Side-chain changes in a nanobody against a GNAT family N-acetyltransferase

The target is a GNAT family N-acetyltransferase: MEIRRLPATAAAAERYARALWLPYHRDLAAAVEAHALADRPDEELIAAEAEFRLDLLREDADRRLWVVAVDPEVAPADVDSEALDPESPDPEAPAPVGVPDPDRGLVAFVSTSVDACPEVFDRLDRLVVGDIYVDESYRGTGLADQLLERAAADAREQGCDELRLDVDVDNERATAFYEKRGFEPYRKQLTREVE

The starting nanobody is: QVQLQESGGGLVQPGGSLRLSCAASGFKLTFYNMSWVRQAPGEGREWVSYISGNGLIYYYADSVKGRFTIARDNVKNTLYLLMDSLKSDDTAVYYCARSYTWIFKGYLLGTLDVWGQGTQVTVSS

In silico complex, binder last:
Amino acid sequence: MEIRRLPATAAAAERYARALWLPYHRDLAAAVEAHALADRPDEELIAAEAEFRLDLLREDADRRLWVVAVDPEVAPADVDSEALDPESPDPEAPAPVGVPDPDRGLVAFVSTSVDACPEVFDRLDRLVVGDIYVDESYRGTGLADQLLERAAADAREQGCDELRLDVDVDNERATAFYEKRGFEPYRKQLTREVE
Amino acid sequence: QVQLQESGGGLVQPGGSLRLSCAASGFKLTFYNMSWVRQAPGEGREWVSYISGNGLIYYYADSVKGRFTIARDNVKNTLYLLMDSLKSDDTAVYYCARSYTWIFKGYLLGTLDVWGQGTQVTVSS
């Protein structure tokens, strides 16, 4: 197993969009009624996301994408999520940047971005965990925990003192997952129908 | 400076149309998720519409589905809200706003980190 920071190349962006982004958003659209993915052929969605992702990674170094690649010959149940590839240094060191070997399957990702405190306010900088996804076959193998540890290491590398994320209140599975890992609600949005 | 500036509001009769514009400066519009939010007199803020940075994920409040269209021009760095079949209930100040995360059913209004000053839309006979 290896975890890498995705480089800003067309090939890397396309591989991410096909293997991870599209399945993730298909799962969201099925689980969350109001999550509307554009009604276009898969290849068009993949191409549009790949172009967007490439531009984003080129233009904003504070926004990062971390991908997990596994040897397809290893069964999902046999994945040792705590065993890092020799080219993946310990969590305290900067993770390697590069496209995983094409012979390995991309099975998980996390996105991170810096939420810097505006100069006029006095709060800590925060690392926002945007999206986290693990392929269905690899769920329960500890990959999501490793991705959160990578996000925590990215926070330290970028001078952020905490992780922040948003989760839909209707997403009970994600809420339970984060609560077990020490996340606590710090803000609630409330809604009321107006007749 | 990072700024959003709305324009295009005004007075229209029921059934009329308007196009709101939101000019972004100091950041690339397509790198963020963008929303339209409205606030009617004496009421809280209501999420109207949302578009993801890649333009592939979007939302409309039930009250505006089929009547409003969110769009953007990446070259002009401008977000739009095309409003058709306007009703008196659409009377509000309309704001554009920016976030890093996708937004679902207006639940995440607090994640909107940059707001415009708003443009008034008044629908009355």

All structures and outcomes here are computed predictions, and none has been tested by experiment.

The binder's Gly53 only grazes target Phe52. If the starting design acquires asparagine in place of Gly53, which way would binding move?

Prediction: Downward, most likely. No reliable pose emerges, perhaps because there is little room for a side chain here. The starting design remains the current lead.

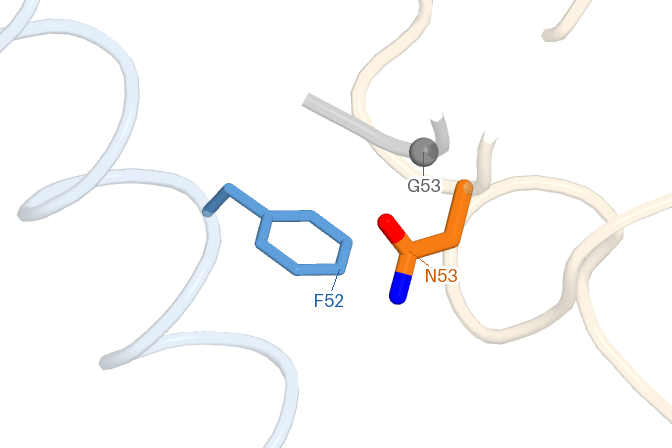
Asparagine (orange) in place of Gly53 (gray), with target Phe52 (blue). Each close-up shows one of several predicted models, with close polar atoms joined by dashes; some don't hold up in repeat predictions, and the text doesn't count them.

The binder's Phe104 rests against target Val32. Is a variant with tyrosine in place of Phe104 worse at binding than the current lead?

Prediction: Yes, worse. The binder cannot be placed with confidence. Tyrosine adds only a hydroxyl, which this spot may struggle to accommodate.

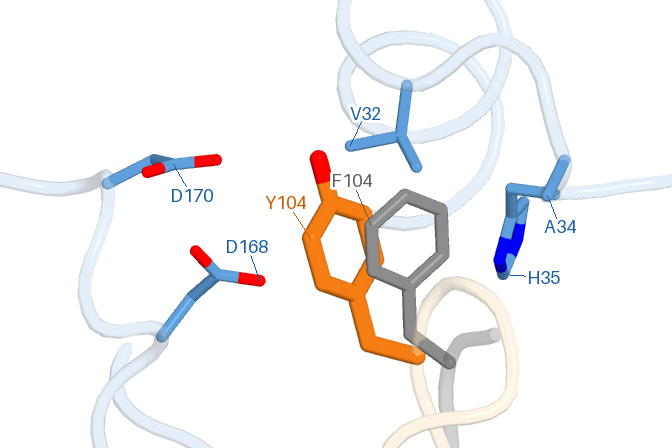
Tyrosine in place of Phe104, with target Val32, Ala34 and His35.

What affinity change is expected with valine in place of Phe104, that same neighbour of target Val32?

Prediction: None to speak of, so the lead stands. Valine keeps the contact, and binder Tyr100 meets target Val128. The aromatic ring seems dispensable.

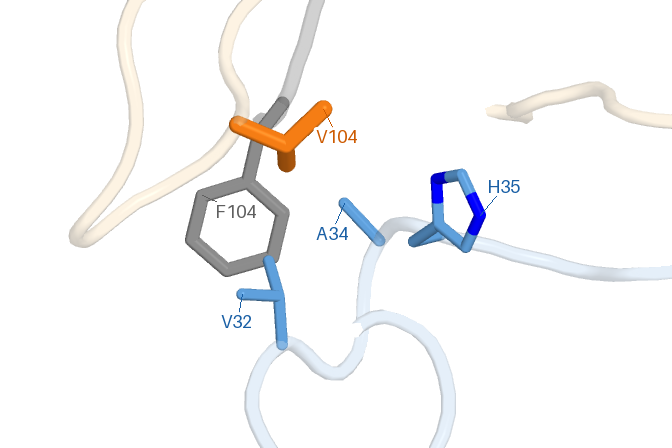
Valine in place of Phe104, overlaid in the new pose, with target Val32 and His35.

The binder's Tyr32 brushes target Asp60 and Arg63. Would lysine in place of Tyr32 tighten or loosen the grip?

Prediction: Loosen it. No dependable pose is found. Repulsion from Arg63 is possible, but such light contacts leave the cause unclear.

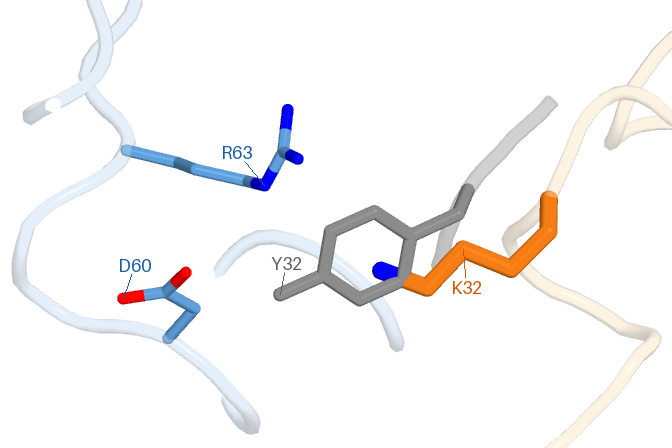
Lysine in place of Tyr32, with target Asp60 and Arg63.

In the binder's CDR2 loop, Asn54 hydrogen-bonds to target Glu49, Leu56 nestles against target Trp21, Leu45 and Ala48, and Ile57 meets target His25 and His35. In CDR3, Gly110's backbone bonds to target Arg187. Consider tyrosine in place of Asn54, valine in place of Leu56, methionine in place of Ile57 and asparagine in place of Gly110: better binder, worse binder, or equivalent?

Prediction: Worse binder. The pose is uncertain, and the blame cannot be assigned to any one change.

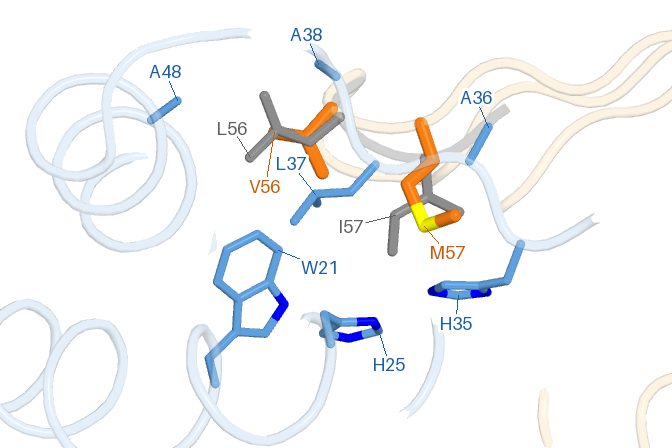
Valine and methionine in place of Leu56 and Ile57, overlaid on the earlier pose, with target Trp21 and His35.

Lys105, in CDR3, has no lasting contact with the target. Does leucine in place of Lys105 make the binder stick better?

Prediction: Yes, it improves binding, and this variant becomes the lead. Leucine also lacks a steady partner, though binder Tyr100 now meets target Val128. The benefit may be indirect, through the loop's shape.

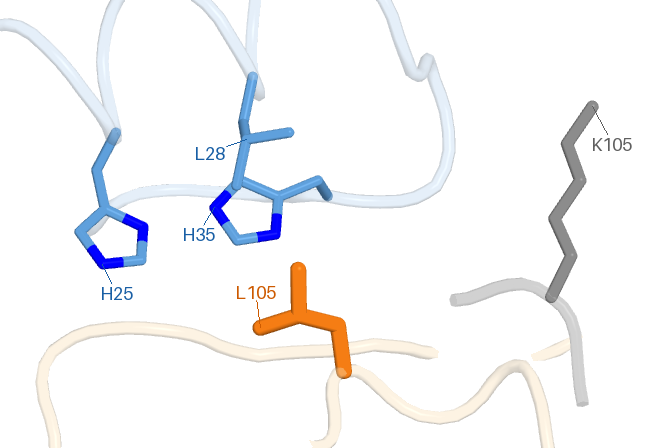
Leucine in place of Lys105, overlaid in the new pose, with target His25, Leu28 and His35.

The binder's Thr30, in CDR1, skims target Phe52. If the lead acquires arginine in place of Thr30, which way would binding move?

Prediction: Upward, most likely, and the change is kept. Arginine forms a salt bridge with target Asp55, while binder Lys28 reaches target Glu59. A long, positive side chain appears to suit this acidic helix.

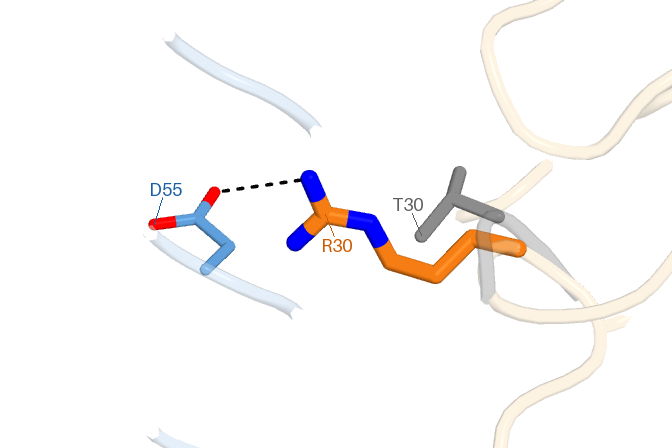
Arginine in place of Thr30, with target Asp55.

The binder's Ile103 lies against target Gly130 and Asp131. Is a variant with serine in place of Ile103 worse at binding than the lead?

Prediction: No, they're comparable, and the lead is unchanged. Serine still touches Gly130, although binder Phe31 loses its backbone bond to target Arg63. Bulk seems unnecessary at 103.

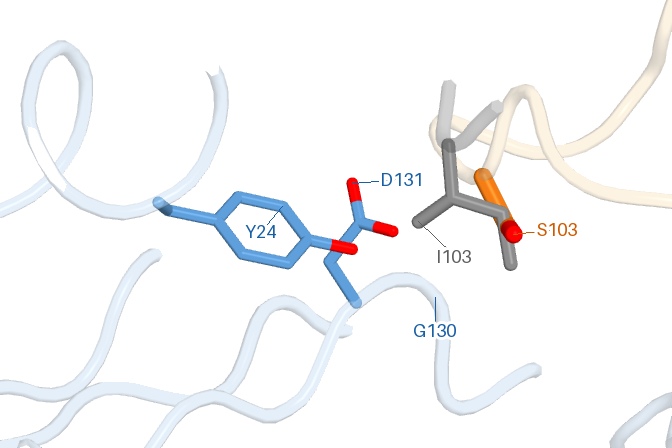
Serine in place of Ile103, with target Tyr24, Gly130 and Asp131.

The binder's Tyr58 pairs backbones with target Ala36, Ile103 touches target Gly130 and Asp131, Leu109 grazes target Gln189, and Gly110's backbone bonds to target Arg187 and Gln189. What affinity change is expected with threonine in place of Tyr58, proline in place of Leu109, and serine in place of both Ile103 and Gly110?

Prediction: An increase, and all four changes carry forward. Thr58 keeps the backbone pairing, Ser110 bonds to Gln189 through both side chain and backbone, and binder Ile57, Leu105 and Tyr107 gain contacts. These may all help, but no single change can take the credit.

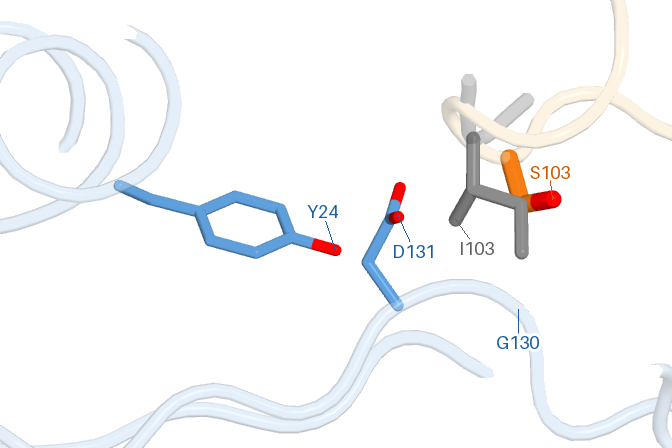
Serine in place of Ile103, with target Gly130 and Asp131.

The binder's Asn54 hydrogen-bonds to target Glu49 and leans on target Phe52. Would tyrosine in place of Asn54, on its own, tighten or loosen the grip?

Prediction: Loosen it greatly. No convincing pose remains. The large ring probably crowds the helix and forfeits the hydrogen bond.

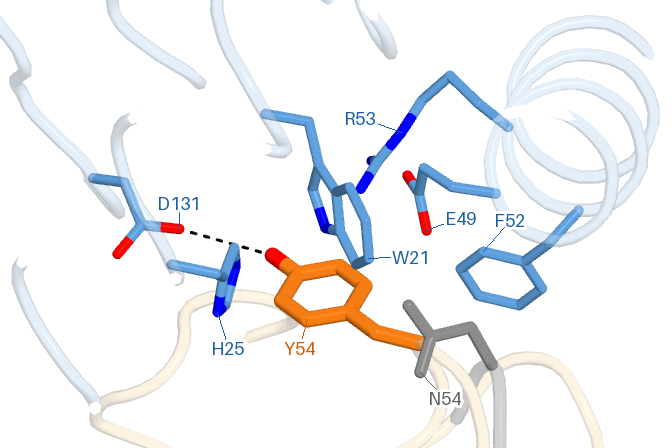
Tyrosine in place of Asn54, with target Glu49 and Phe52.

The binder's Lys28 forms a salt bridge with target Glu59, and Phe31 lies along the same helix. Binder Asn54 and Thr58 bond to target Glu49 and Ala36, respectively. Consider alanine in place of Lys28, leucine in place of Phe31, tryptophan in place of Asn54 and isoleucine in place of Thr58: better, worse, or equivalent?

Prediction: A far worse binder. It has no trustworthy pose. Bulk at 54 is again a suspect, though this variant does not isolate it.

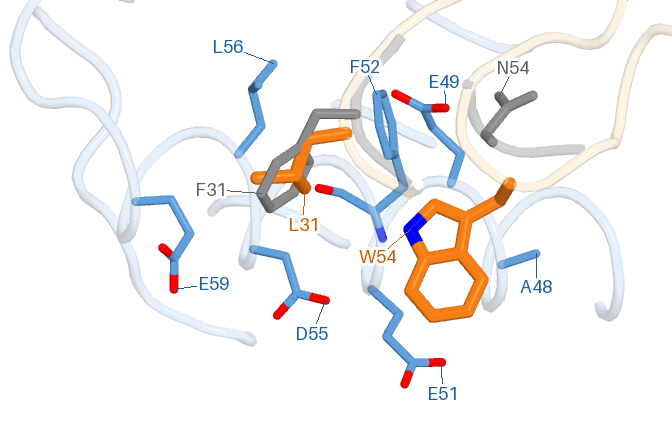
Leucine and tryptophan in place of Phe31 and Asn54, with target Glu49, Phe52 and Glu59.

The binder's Phe31 covers target Asp55, Leu56 and Glu59. Does isoleucine in place of Phe31 make the binder stick better?

Prediction: No, it makes binding worse. Isoleucine keeps Asp55 and Leu56 but misses Glu59, and new contacts from binder Trp102 do not compensate. A flat ring probably spans the helix better than a branched chain.

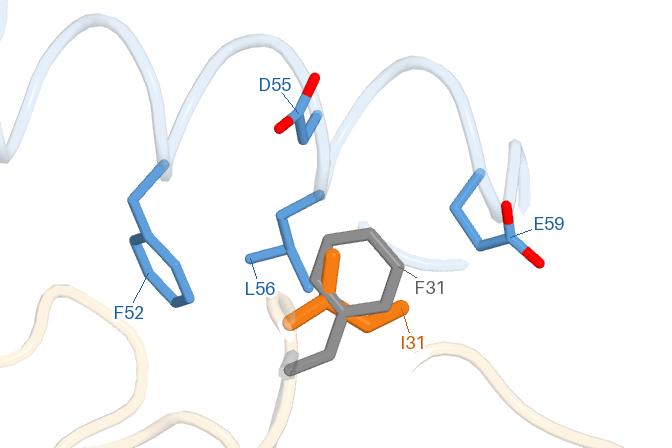
Isoleucine in place of Phe31, with target Asp55, Leu56 and Glu59.

The binder's Trp102 sits against target Leu56 and Arg63. If the lead acquires aspartate in place of Trp102, which way would binding move?

Prediction: Upward, most likely, giving a new lead. Aspartate forms a salt bridge with Arg63, binder Phe31 regains its backbone bond to that arginine, and binder Tyr100 and Leu105 add packing. Pairing with the charge seems more useful than covering it with a ring.

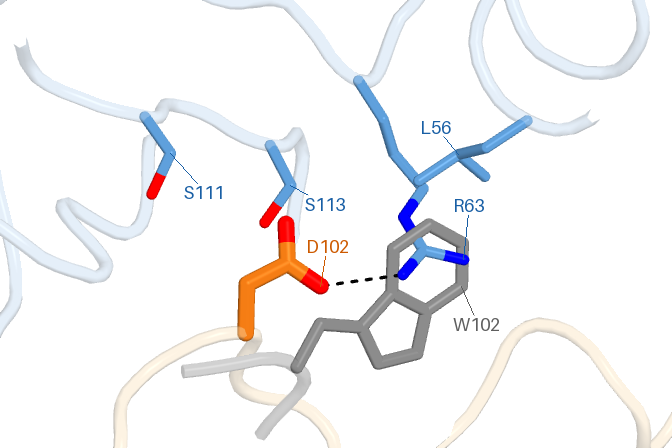
Aspartate in place of Trp102, with target Leu56 and Arg63.

The binder's own Leu56 tucks against target Trp21, Leu45 and Ala48 and pairs backbones with target Ala38. Is a variant with histidine in place of Leu56 worse at binding than the lead?

Prediction: Yes, far worse. Histidine retains the backbone bond and much of the packing but loses Trp21. This hydrophobic patch likely suits a polar ring poorly.

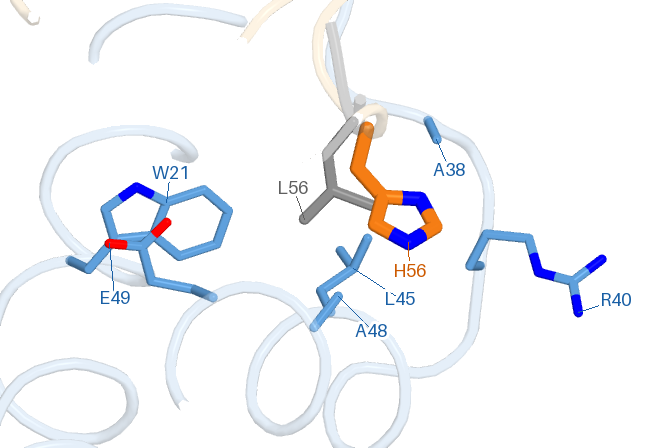
Histidine in place of Leu56, with target Trp21, Leu45 and Ala48.

The binder's Tyr59 rests on target Ala34. What affinity change is expected with glutamate in place of Tyr59?

Prediction: A large decrease. Glutamate touches target His35 instead, and the pose shifts. Binder Leu56 loses its backbone pairing, and binder Asp102 approaches the like-charged target Asp131. New salt bridges do not make up for this, suggesting that tyrosine helps seat CDR2.

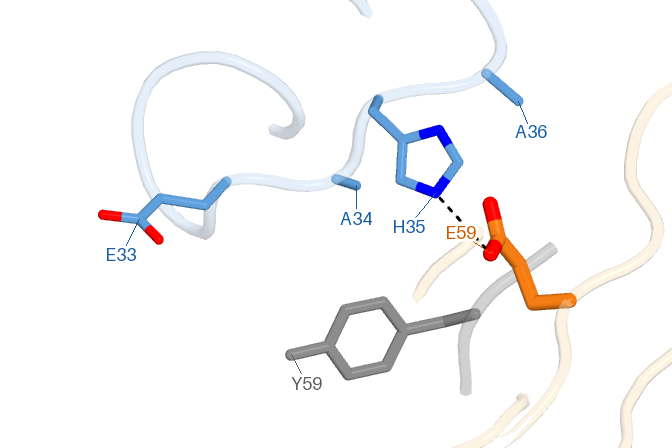
Glutamate in place of Tyr59, with target Glu33, Ala34 and His35.

In CDR3, Phe104 now contacts target Leu28 and His35, Leu105 meets target Asp166 and Val167, and Thr101 and Pro109 make only glancing contacts. Would valine in place of Thr101, histidine in place of Phe104, lysine in place of Leu105 and serine in place of Pro109 tighten or loosen the grip?

Prediction: Loosen it. The new side chains hydrogen-bond to target Tyr24, Asp131, Asp166 and Gln189, but leucine's packing is gone, as is binder Tyr100's bond to Asp166. New polar bonds may not repay the cost of shedding water. Lysine at 105 also trailed leucine earlier, though its share here is unknown.

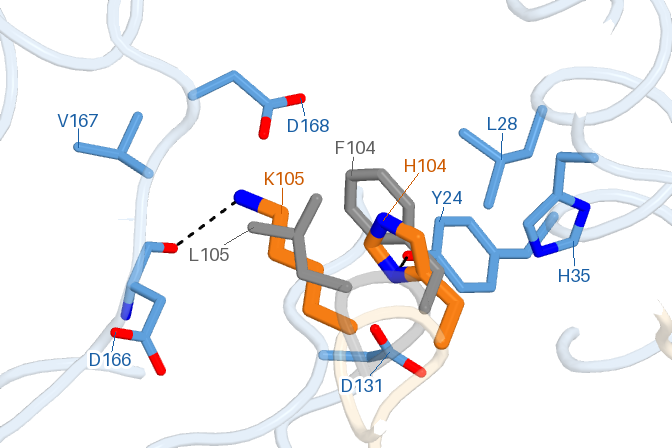
Histidine and lysine in place of Phe104 and Leu105, with target Tyr24, Asp131 and Asp166.

Besides touching target Leu28 and His35, the binder's Phe104 bonds through its backbone to target Asp131. Consider alanine in place of Phe104: better binder, worse binder, or equivalent?

Prediction: Equivalent, so phenylalanine stays. The ring's contacts vanish, but the backbone bond survives and binder Tyr107 reaches target Ala34. The backbone may matter more here than the side chain.

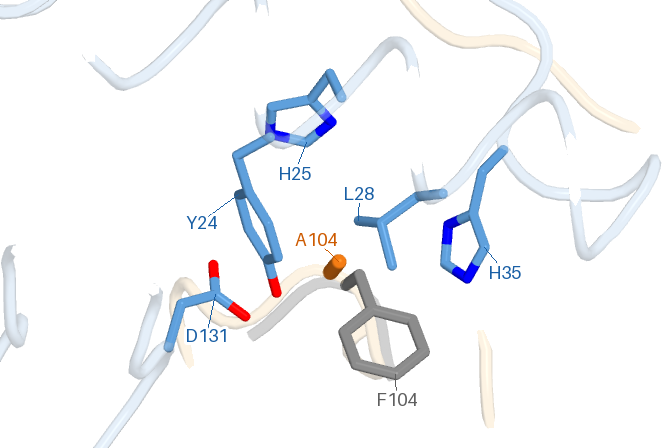
Alanine in place of Phe104, with target Leu28, His35 and Asp131.

The binder's Phe31 now spans target Phe52, Asp55, Leu56 and Glu59. Does asparagine in place of Phe31 make the binder stick better?

Prediction: No, it makes binding much worse. Asparagine hydrogen-bonds to Glu59 but gives up most of the packing, and binder Asp102 trades target Arg63 for target Arg53. The ring probably both covers the helix and steadies nearby contacts.

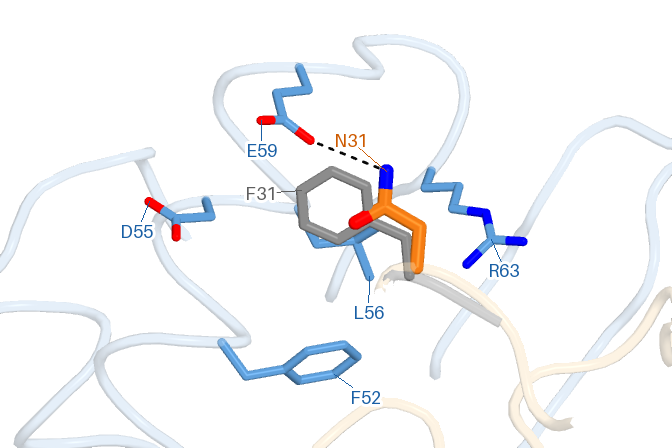
Asparagine in place of Phe31, with target Phe52, Asp55, Leu56 and Glu59.

The best design overall carries Arg30, Thr58, Asp102, Ser103, Leu105, Pro109 and Ser110. It has a confidently modelled interface and is predicted to bind far better than the start.

Its sequence is: QVQLQESGGGLVQPGGSLRLSCAASGFKLRFYNMSWVRQAPGEGREWVSYISGNGLITYYADSVKGRFTIARDNVKNTLYLLMDSLKSDDTAVYYCARSYTDSFLGYLPSTLDVWGQGTQVTVSS

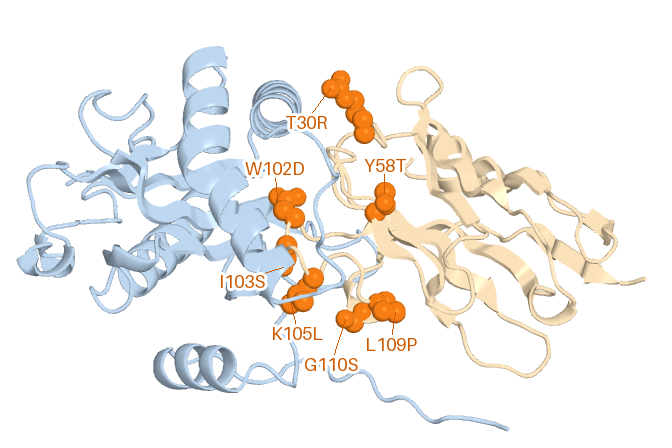
The final complex, with the target pale blue, the binder pale orange and side chains that differ from the start as orange spheres.

Against this target, the predictions favor a CDR1 with an aromatic ring at 31, lying on the helix that bears target Asp55 and Glu59, and positive side chains at 28 and 30 to pair with those acids. In CDR2, they favor a compact hydrogen-bonding residue at 54 for target Glu49, leucine at 56 for the hydrophobic patch around target Trp21, and tyrosine at 59 over target Ala34. In CDR3, they favor an acid at 102 facing target Arg63 and a hydrophobic residue at 105. Binder positions 103 and 104 tolerate smaller side chains.

The changes to avoid most, by these predictions, are a small polar residue at 31, a bulky ring at 54, a polar ring at 56 and an acid at 59. Isoleucine at 31, lysine at 32, asparagine in place of Gly53 and tyrosine at 104 are also expected to weaken binding.